# A nanobody interface on a winged helix-turn-helix protein from Rothia

The surface covered by the nanobody belongs to a winged helix-turn-helix domain-containing protein from Rothia. It is mostly helical, with exposed aromatic side chains bordered by charged residues and loops.

Target sequence, possibly a single domain of the protein: MSPEPVLSEPSPLPKLHEFMPAVLSYLSDGSVRTSKEIRSAVAEALGLSSRQLAAKLPSGRLVYADRTYWAYKYLEQWGAVKSPQHAHFVIMDKGRGLMVGMHYRRGGCQ

Starting nanobody: QVQLQESGGGLVQAGGSLRLSCAASGSDISDLPVGWYRQAPGKQREFVAISLSPATRYAGSVKGRFTISRDNAKNTVYLQMNSLEPEDTAVYYCNVPLDRKFYWGQGTQVTVSA

A model of the two together, with the target as the first chain:
């Protein structure tokens, strides 16, 4: 069975609220991860296309990187993760509780 | 640049309700996340609720009692607080992220008497 051709128009990037469960899921094993590791893992988990990965804000920053940044910054504000040192993050008990209430849906349709 | 002004706080008996407003000027916040946080005396600021448009999330302690909503025509976000408890007593703040910075309001006091 042959796969369908790649879609003719790029999908919009997932919204900030969709990045948050992906960050929590990646951190769920309790490992300390860098911001760069989180960004890469989240892009893979969300299945971002080459076009989505290349999309830029007016500032020149990559959209997906910026949304990942805000995702872990909000999770930090909520006490779901903490930063034990610059650019490193680890899940907290509150974050494990949020994962029970968060549900990531693959492929758009919920 | 954005300026945020919270309002609607006050003194209320337990079981009562209040509606807080977060009015923004200087920038349109329709497409920005808007969060509510609170700080009781001697405690750290804690998360209450956030509108991520379209998603919303609530702290476990307020879920089912508090509802966040928006009026984009007024550039304003609301926090409806029902079934208030003395433990909800705090200064309530809203915030928005813009240009890699969190902007905060000055806060509005909510006091819930037993």
């Amino acid at each position: 069975m042959s796969p369908e051709p790649v879609l003719s128009e790029p999908s919009p990037l997932p919204k900030l609220h969709e990045f948050m469960p992906a960050v929590l899921s990646y951190l769920s094993d309790g490992s300390v991860r860098t911001s760069k590791e989180i960004r890469s893992a989240v892009a893979e988990a969300l299945g971002l296309s080459s076009r989505q990965l290349a999309a830029k804000l007016p500032s020149g920053r990559l959209v997906y990187a910026d949304r990942t940044y805000w995702a872990y910054k909000y999770l930090e504000q909520w006490g779901a993760v903490k930063s034990p040192q610059h650019a490193h993050f680890v899940i907290m008990d509150k974050g494990r509780g949020l994962m029970v209430g968060m549900h990531y849906r693959r492929g758009g349709c919920q | 640049q954005v300026q945020l002004q919270e309002s609607g706080g006050g003194l209320v008996q337990a079981g009562g309700s209040l509606r807080l407003s977060c009015a923004a000027s200087g920038s349109d916040i329709s497409d920005l996340p808007v969060g509510w946080y609170r700080q009781a005396p001697g405690k750290q600021r804690e998360f209450v609720a956030i509108s991520l448009s379209p998603a919303t999330r609530y702290a476990g302690s307020v879920k089912g009692r508090f509802t966040i909503s928006r009026d984009n025509a007024k550039n304003t976000v609301y926090l409806q607080m029902n079934s208030l408890e003395p433990e909800d007593t705090a200064v309530y703040y809203c915030n928005v992220p813009l240009d890699r910075k969190f902007y905060w309001g000055q806060g509005t006091q909510v006091t819930v008497s037993a």

Residues were numbered sequentially along each chain, without an antibody numbering scheme. All structures and outcomes came from computational prediction, and none was measured. Each trial mutated the current lead, the best design up to that point, and was compared with it.

## CDR1 and CDR2 on the helical face

Trial 1 combined L52I in CDR2 with K101R in CDR3, and predicted binding was essentially unchanged. Ile52 kept the leucine's contacts with target Leu16, His17 and Met20 and added Trp78, while Arg101, like the lysine, only grazed target Trp70. The pose shifted, trading some contacts for others. Both conservative substitutions seemed tolerated, but neither was kept.

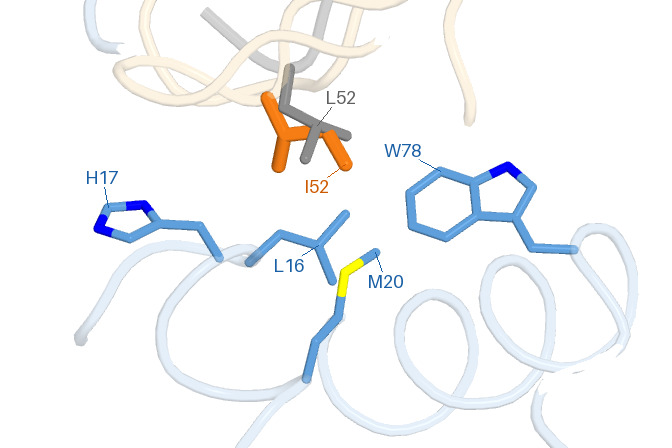
L52I near target Leu16, His17, Met20 and Trp78, with the old side chain in gray, the new one in orange and target residues in blue. Each close-up shows one of several predicted models, with close polar atoms joined by dashes; the text follows the consensus of the predictions, so the two can differ.

In trial 2, P54K in CDR2 sharply reduced predicted binding. Pro54 had rested against target His17, and the lysine variant could not be placed reliably. The loop may have needed proline's rigidity, or tolerated a positive charge poorly there.

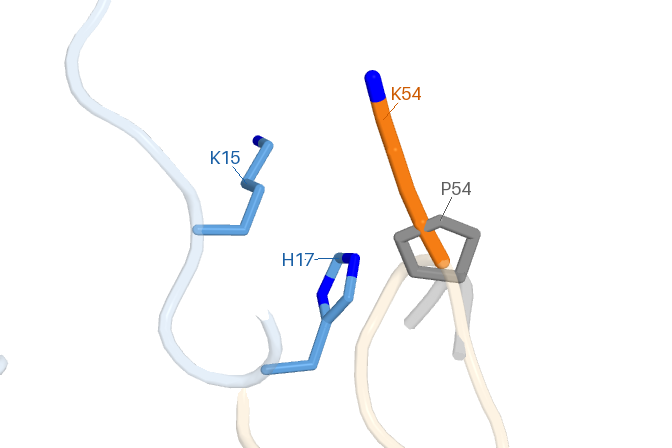
P54K laid onto the earlier design's pose, near target Lys15 and His17.

With S30N and P33L in CDR1, trial 3, computed binding went up. Pro33 had touched target Tyr74, whereas the longer leucine reached both Tyr74 and Leu16, plausibly filling the hydrophobic space between them. Asn30 brushed target Lys15, where serine had made no stable contact. The pose also shifted, bringing binder Leu98 and Asp99 against target Leu57 and loosening the framework's hold on target Trp78. The mutations' contributions could not be separated, and both entered the current lead.

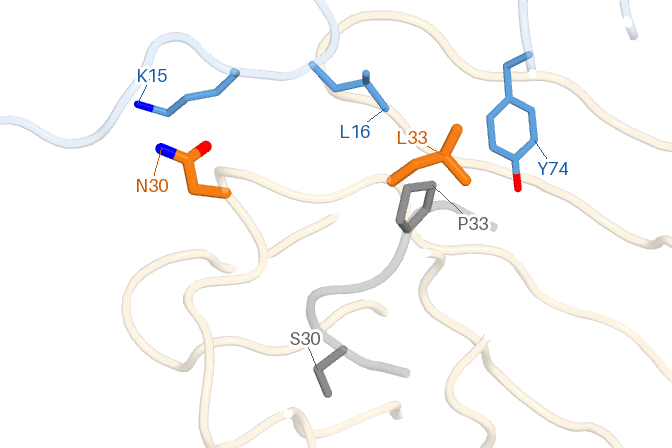
P33L and S30N with target Lys15, Leu16 and Tyr74.

Trial 4 introduced R57Y in CDR2, and predicted binding fell steeply. Arg57 had lain against target Trp78, and no trustworthy pose emerged with tyrosine. Arginine's flexible chain and flat, charged tip can suit a tryptophan ring in ways that a stiff, neutral ring may not.

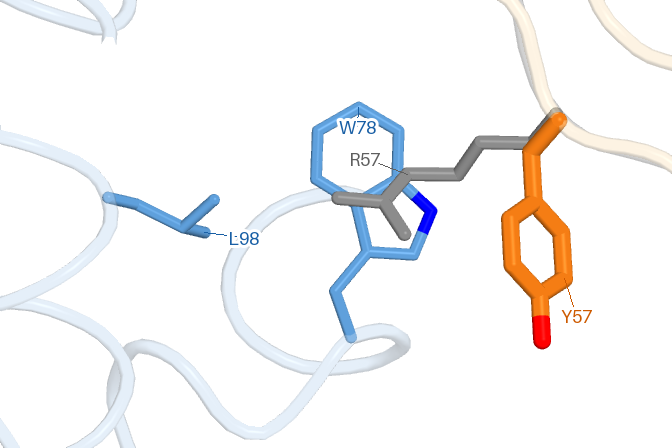
R57Y laid onto the earlier design's pose, beside target Trp78 and Leu98.

## The aromatic patch and its edges

P97G and R100K, paired in CDR3 in trial 5, reduced predicted binding. Pro97 had sat against target Trp70 and Tyr74, but glycine only skimmed Trp70. Lys100 reproduced the arginine's contacts with target Arg61, Asp66 and Tyr69, although neighbouring Asp99 lost its salt bridge to Arg61. Either loss could have mattered, and the pair was dropped.

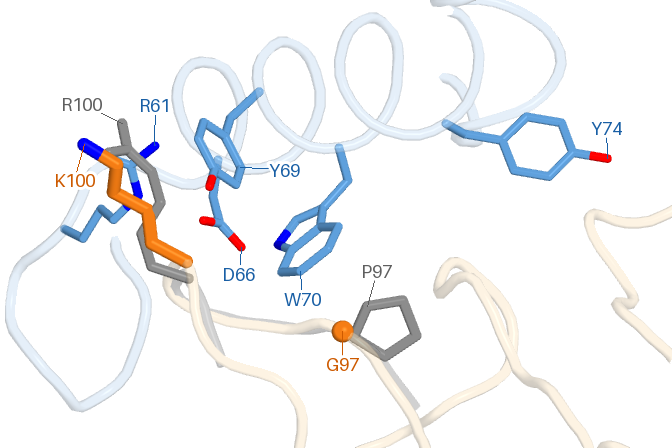
R100K and P97G with target Arg61, Asp66, Tyr69, Trp70 and Tyr74.

Computed binding went far down in trial 6, which made I50L and R57F in CDR2. Leu50 met target Tyr74 in place of the Trp78 that isoleucine had touched. Phe57 kept the arginine's contact with Trp78 and added target Leu98. These contacts did not explain so large a drop, although it echoed the earlier aromatic replacement of Arg57.

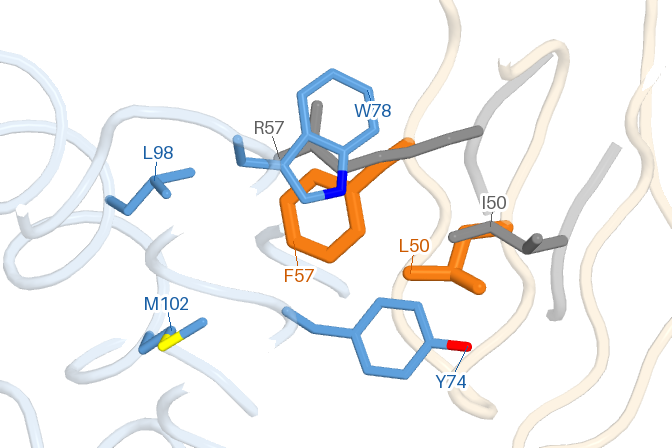
R57F and I50L with target Tyr74, Trp78, Leu98 and Met102.

Trial 7 tested D31V with L33Y in CDR1, a combination expected to hurt binding severely. Asp31 had lain at the edge of target Lys15 and Arg67, and Leu33 against target Leu16 and Tyr74. The variant's placement was uncertain. Valine removed a complementary charge and tyrosine may have been too bulky, but neither effect was isolated.

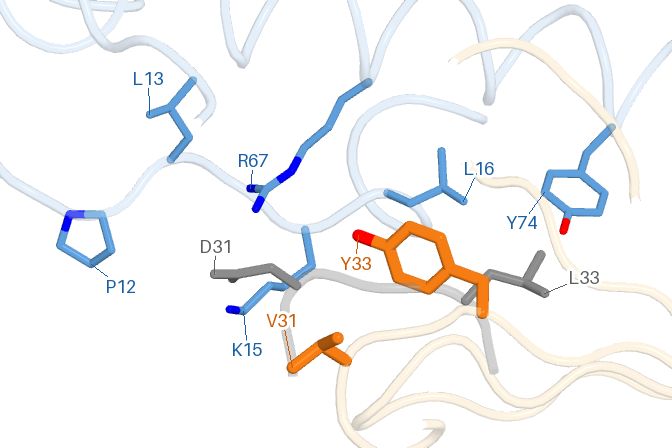
L33Y and D31V near target Lys15, Leu16, Arg67 and Tyr74.

F102R in CDR3, trial 8, left predicted binding about level. Phe102 had contacted target Trp70 and Tyr74. Arginine retained Trp70 and exchanged Tyr74 for a hydrogen bond to target Gln77, apparently an even trade. The current lead stayed as it was.

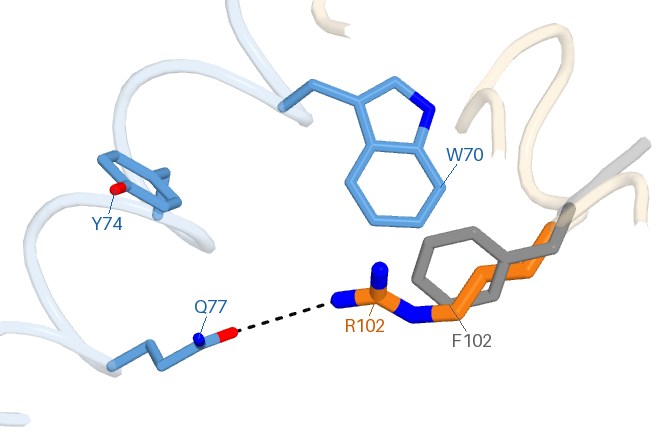
F102R with target Trp70, Tyr74 and Gln77.

Trial 9 joined P97G to F102R, and predicted binding improved. Arg102 again met target Trp70 and Gln77, while Gly97 replaced proline's ring contacts with a backbone hydrogen bond to target Tyr74. Binder Leu33 switched from target Leu16 to Trp78. Since F102R alone had been neutral, glycine made the difference in this background, perhaps by letting the backbone approach Tyr74. Both mutations were carried forward.

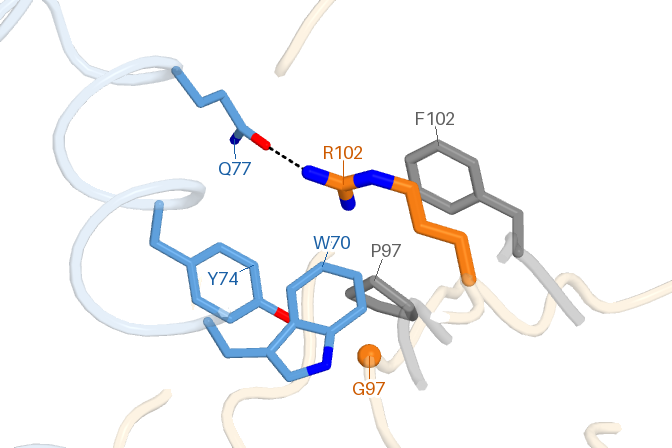
F102R and P97G with target Trp70, Tyr74 and Gln77.

In trial 10, N30Q and L33I in CDR1 greatly reduced predicted binding. Gln30 touched target Lys15 as lightly as asparagine had. Ile33 kept target Tyr74 but exchanged Trp78 for Leu16, and binder Leu52 lost target Leu16 and His17. Isoleucine branches nearer the backbone than leucine and may have disturbed this cluster, though the glutamine could also have been responsible.

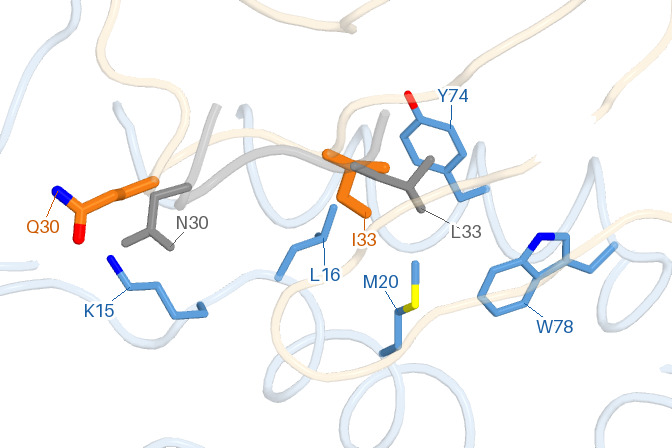
L33I and N30Q with target Lys15, Leu16, Met20, Tyr74 and Trp78.

## The polar loop and the Trp78 flank

D99E in CDR3, trial 11, sent computed binding sharply down. Asp99 had touched target Leu57, hydrogen-bonded to Ser59 and formed a salt bridge with Arg61. Its backbone bonded to target Asp66, despite their like charges. Glutamate gave no dependable pose. Because the charge was conserved, the extra methylene probably put the carboxylate out of register with its partners.

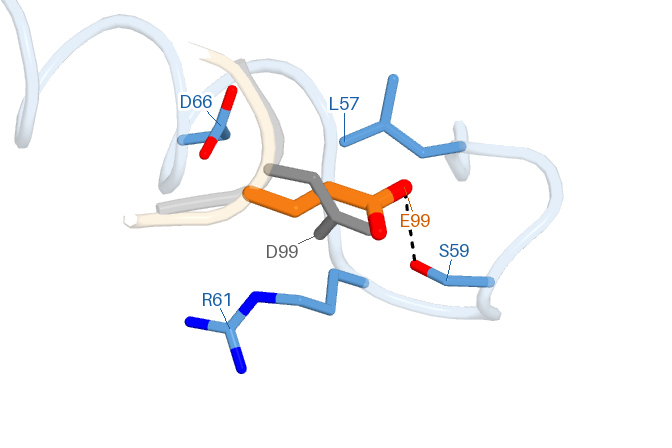
D99E with target Leu57, Ser59, Arg61 and Asp66.

Trial 12 repeated R57Y on the current lead, and predicted binding was again heavily reduced. Arginine's contact with target Trp78 once more gave way to an unresolved pose, so the CDR3 changes had not made tyrosine acceptable.

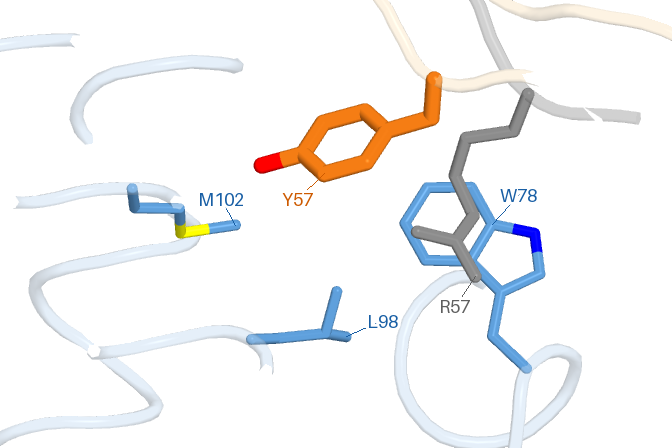
R57Y near target Trp78, Leu98 and Met102.

G97V and D99Q, the CDR3 mutations of trial 13, were expected to hurt binding greatly. The variant could not be positioned with confidence. Valine may have crowded the backbone bond from Gly97 to target Tyr74, while glutamine lengthened residue 99 and removed the charge that had paired with target Arg61. Either could have sufficed.

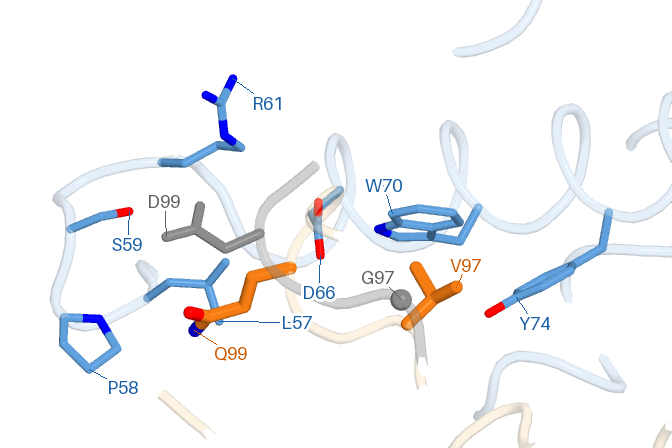
D99Q and G97V laid onto the earlier design's pose, near target Ser59, Arg61, Asp66, Trp70 and Tyr74.

## The rim and the neighbouring core

Trial 14 combined N30Q in CDR1 with A55I in CDR2, and computed binding dropped a long way. Gln30 lost asparagine's faint contact with target Lys15. Ala55 had only grazed target Cys109, whereas isoleucine lay against target His17. The pose shifted, taking binder Leu33 and Ile50 off target Trp78 and breaking the Gly97 bond to Tyr74. The added bulk may have displaced these contacts, but N30Q, shared with trial 10, remained a possible cause.

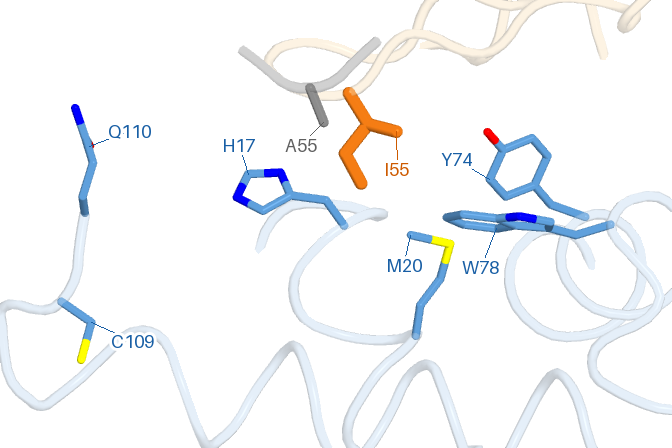
A55I with target His17, Met20, Tyr74, Trp78 and Cys109.

In trial 15, D28S in CDR1 and the reversion R102F in CDR3 strongly reduced predicted binding, leaving no credible pose. Asp28 had made no lasting target contact, while Arg102 had engaged target Trp70 and Gln77. Gly97 had also fared poorly alongside Phe102 in trial 5, suggesting that it depended on Arg102, although both trials carried another mutation.

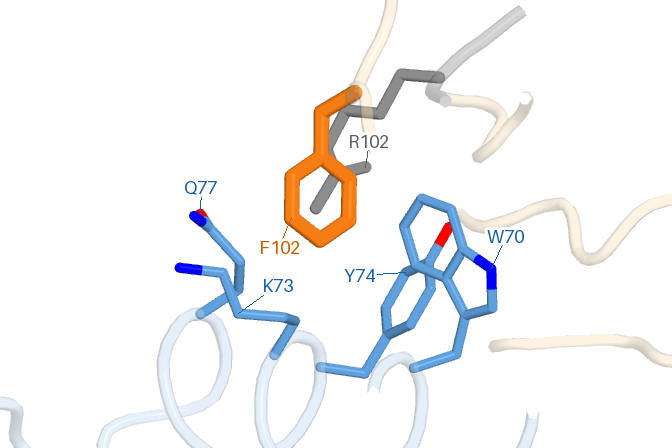
R102F near target Trp70, Lys73, Tyr74 and Gln77.

Computed binding went down steeply with R57M in CDR2 and G97R in CDR3, trial 16, and the binding mode was left undetermined. Methionine removed the positive charge beside target Trp78, and arginine added a long side chain where the glycine backbone had bonded to target Tyr74. Their effects could not be told apart.

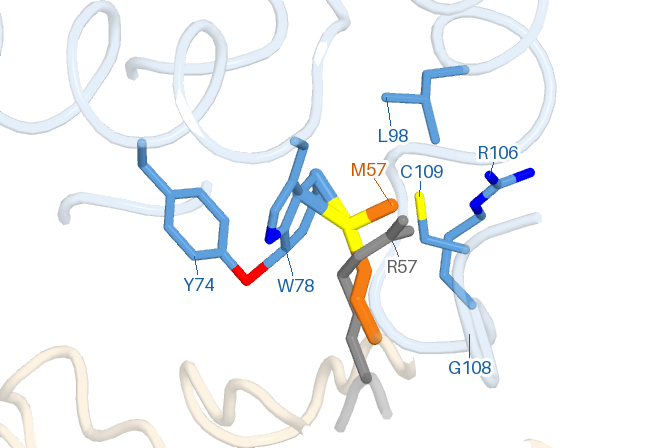
R57M near target Tyr74, Trp78 and Leu98.

Trial 17 made T56P in CDR2, and predicted binding was improved. Thr56 had only brushed target Gln110, and proline made no persistent contact, so the effect was probably indirect, perhaps a stiffening of the loop before Arg57. Binder Asp31 gained a salt bridge to target Arg67, and Leu33 gained a backbone hydrogen bond to target Tyr74. Leu33 also moved from target Trp78 back to Leu16, which binder Leu52 no longer touched. The mutation was kept.

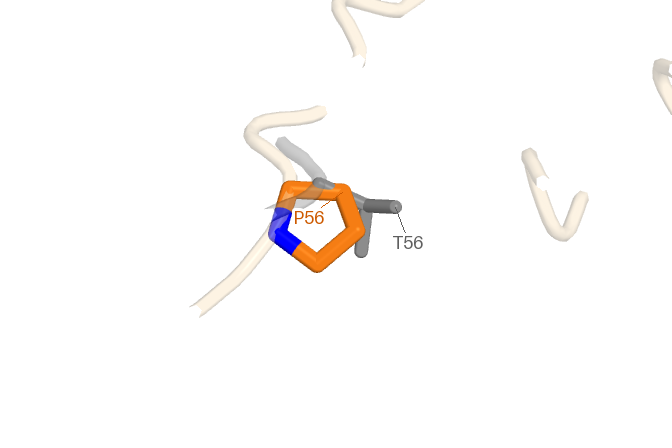
T56P, with no target residue close enough to be drawn.

## What the target asked of a binder

The best design overall carried S30N, P33L, T56P, P97G and F102R. Its predicted binding was far better than that of the starting nanobody, and its interface was modelled with confidence.

Final nanobody: QVQLQESGGGLVQAGGSLRLSCAASGSDINDLLVGWYRQAPGKQREFVAISLSPAPRYAGSVKGRFTISRDNAKNTVYLQMNSLEPEDTAVYYCNVGLDRKRYWGQGTQVTVSA

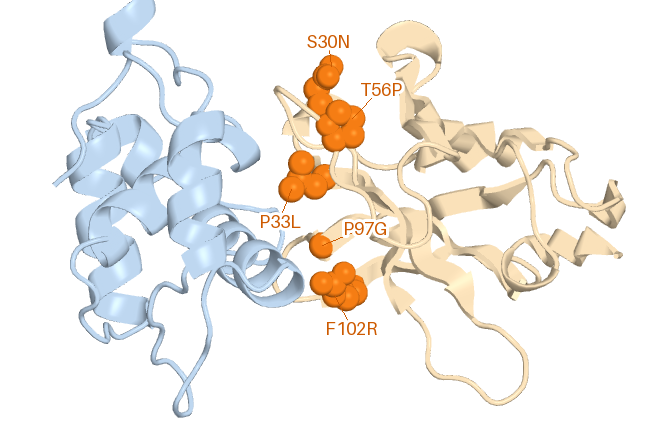
The final complex, with the target in pale blue, the binder in pale orange and side chains that differ from the start as orange spheres.

The predictions favored medium-sized aliphatic side chains over the patch formed by target Leu16, Met20, Tyr74 and Trp78, supplied by binder Leu33, Ile50 and Leu52. They also favored arginine against the target's tryptophans, with Arg57 on Trp78 and Arg102 on Trp70. Alongside Arg102, glycine was preferred at binder position 97, where the backbone bonded to target Tyr74. Target Gln77 took hydrogen bonds from binder Arg102 and framework Tyr37.

At the polar margins, the models favored short acidic side chains: binder Asp99 for target Ser59 and Arg61 and, less certainly, Asp31 for target Lys15 and Arg67. Prolines at binder positions 54 and 56 appeared to suit CDR2.

The clearest changes to avoid, each tested alone, were lysine at binder position 54, tyrosine at 57 and glutamate at 99. Paired mutations also counted against glutamine at 30, tyrosine or isoleucine at 33, and added bulk at 55 or 97. Across these predictions, side-chain length and shape appeared to matter even where charge or hydrophobicity was preserved.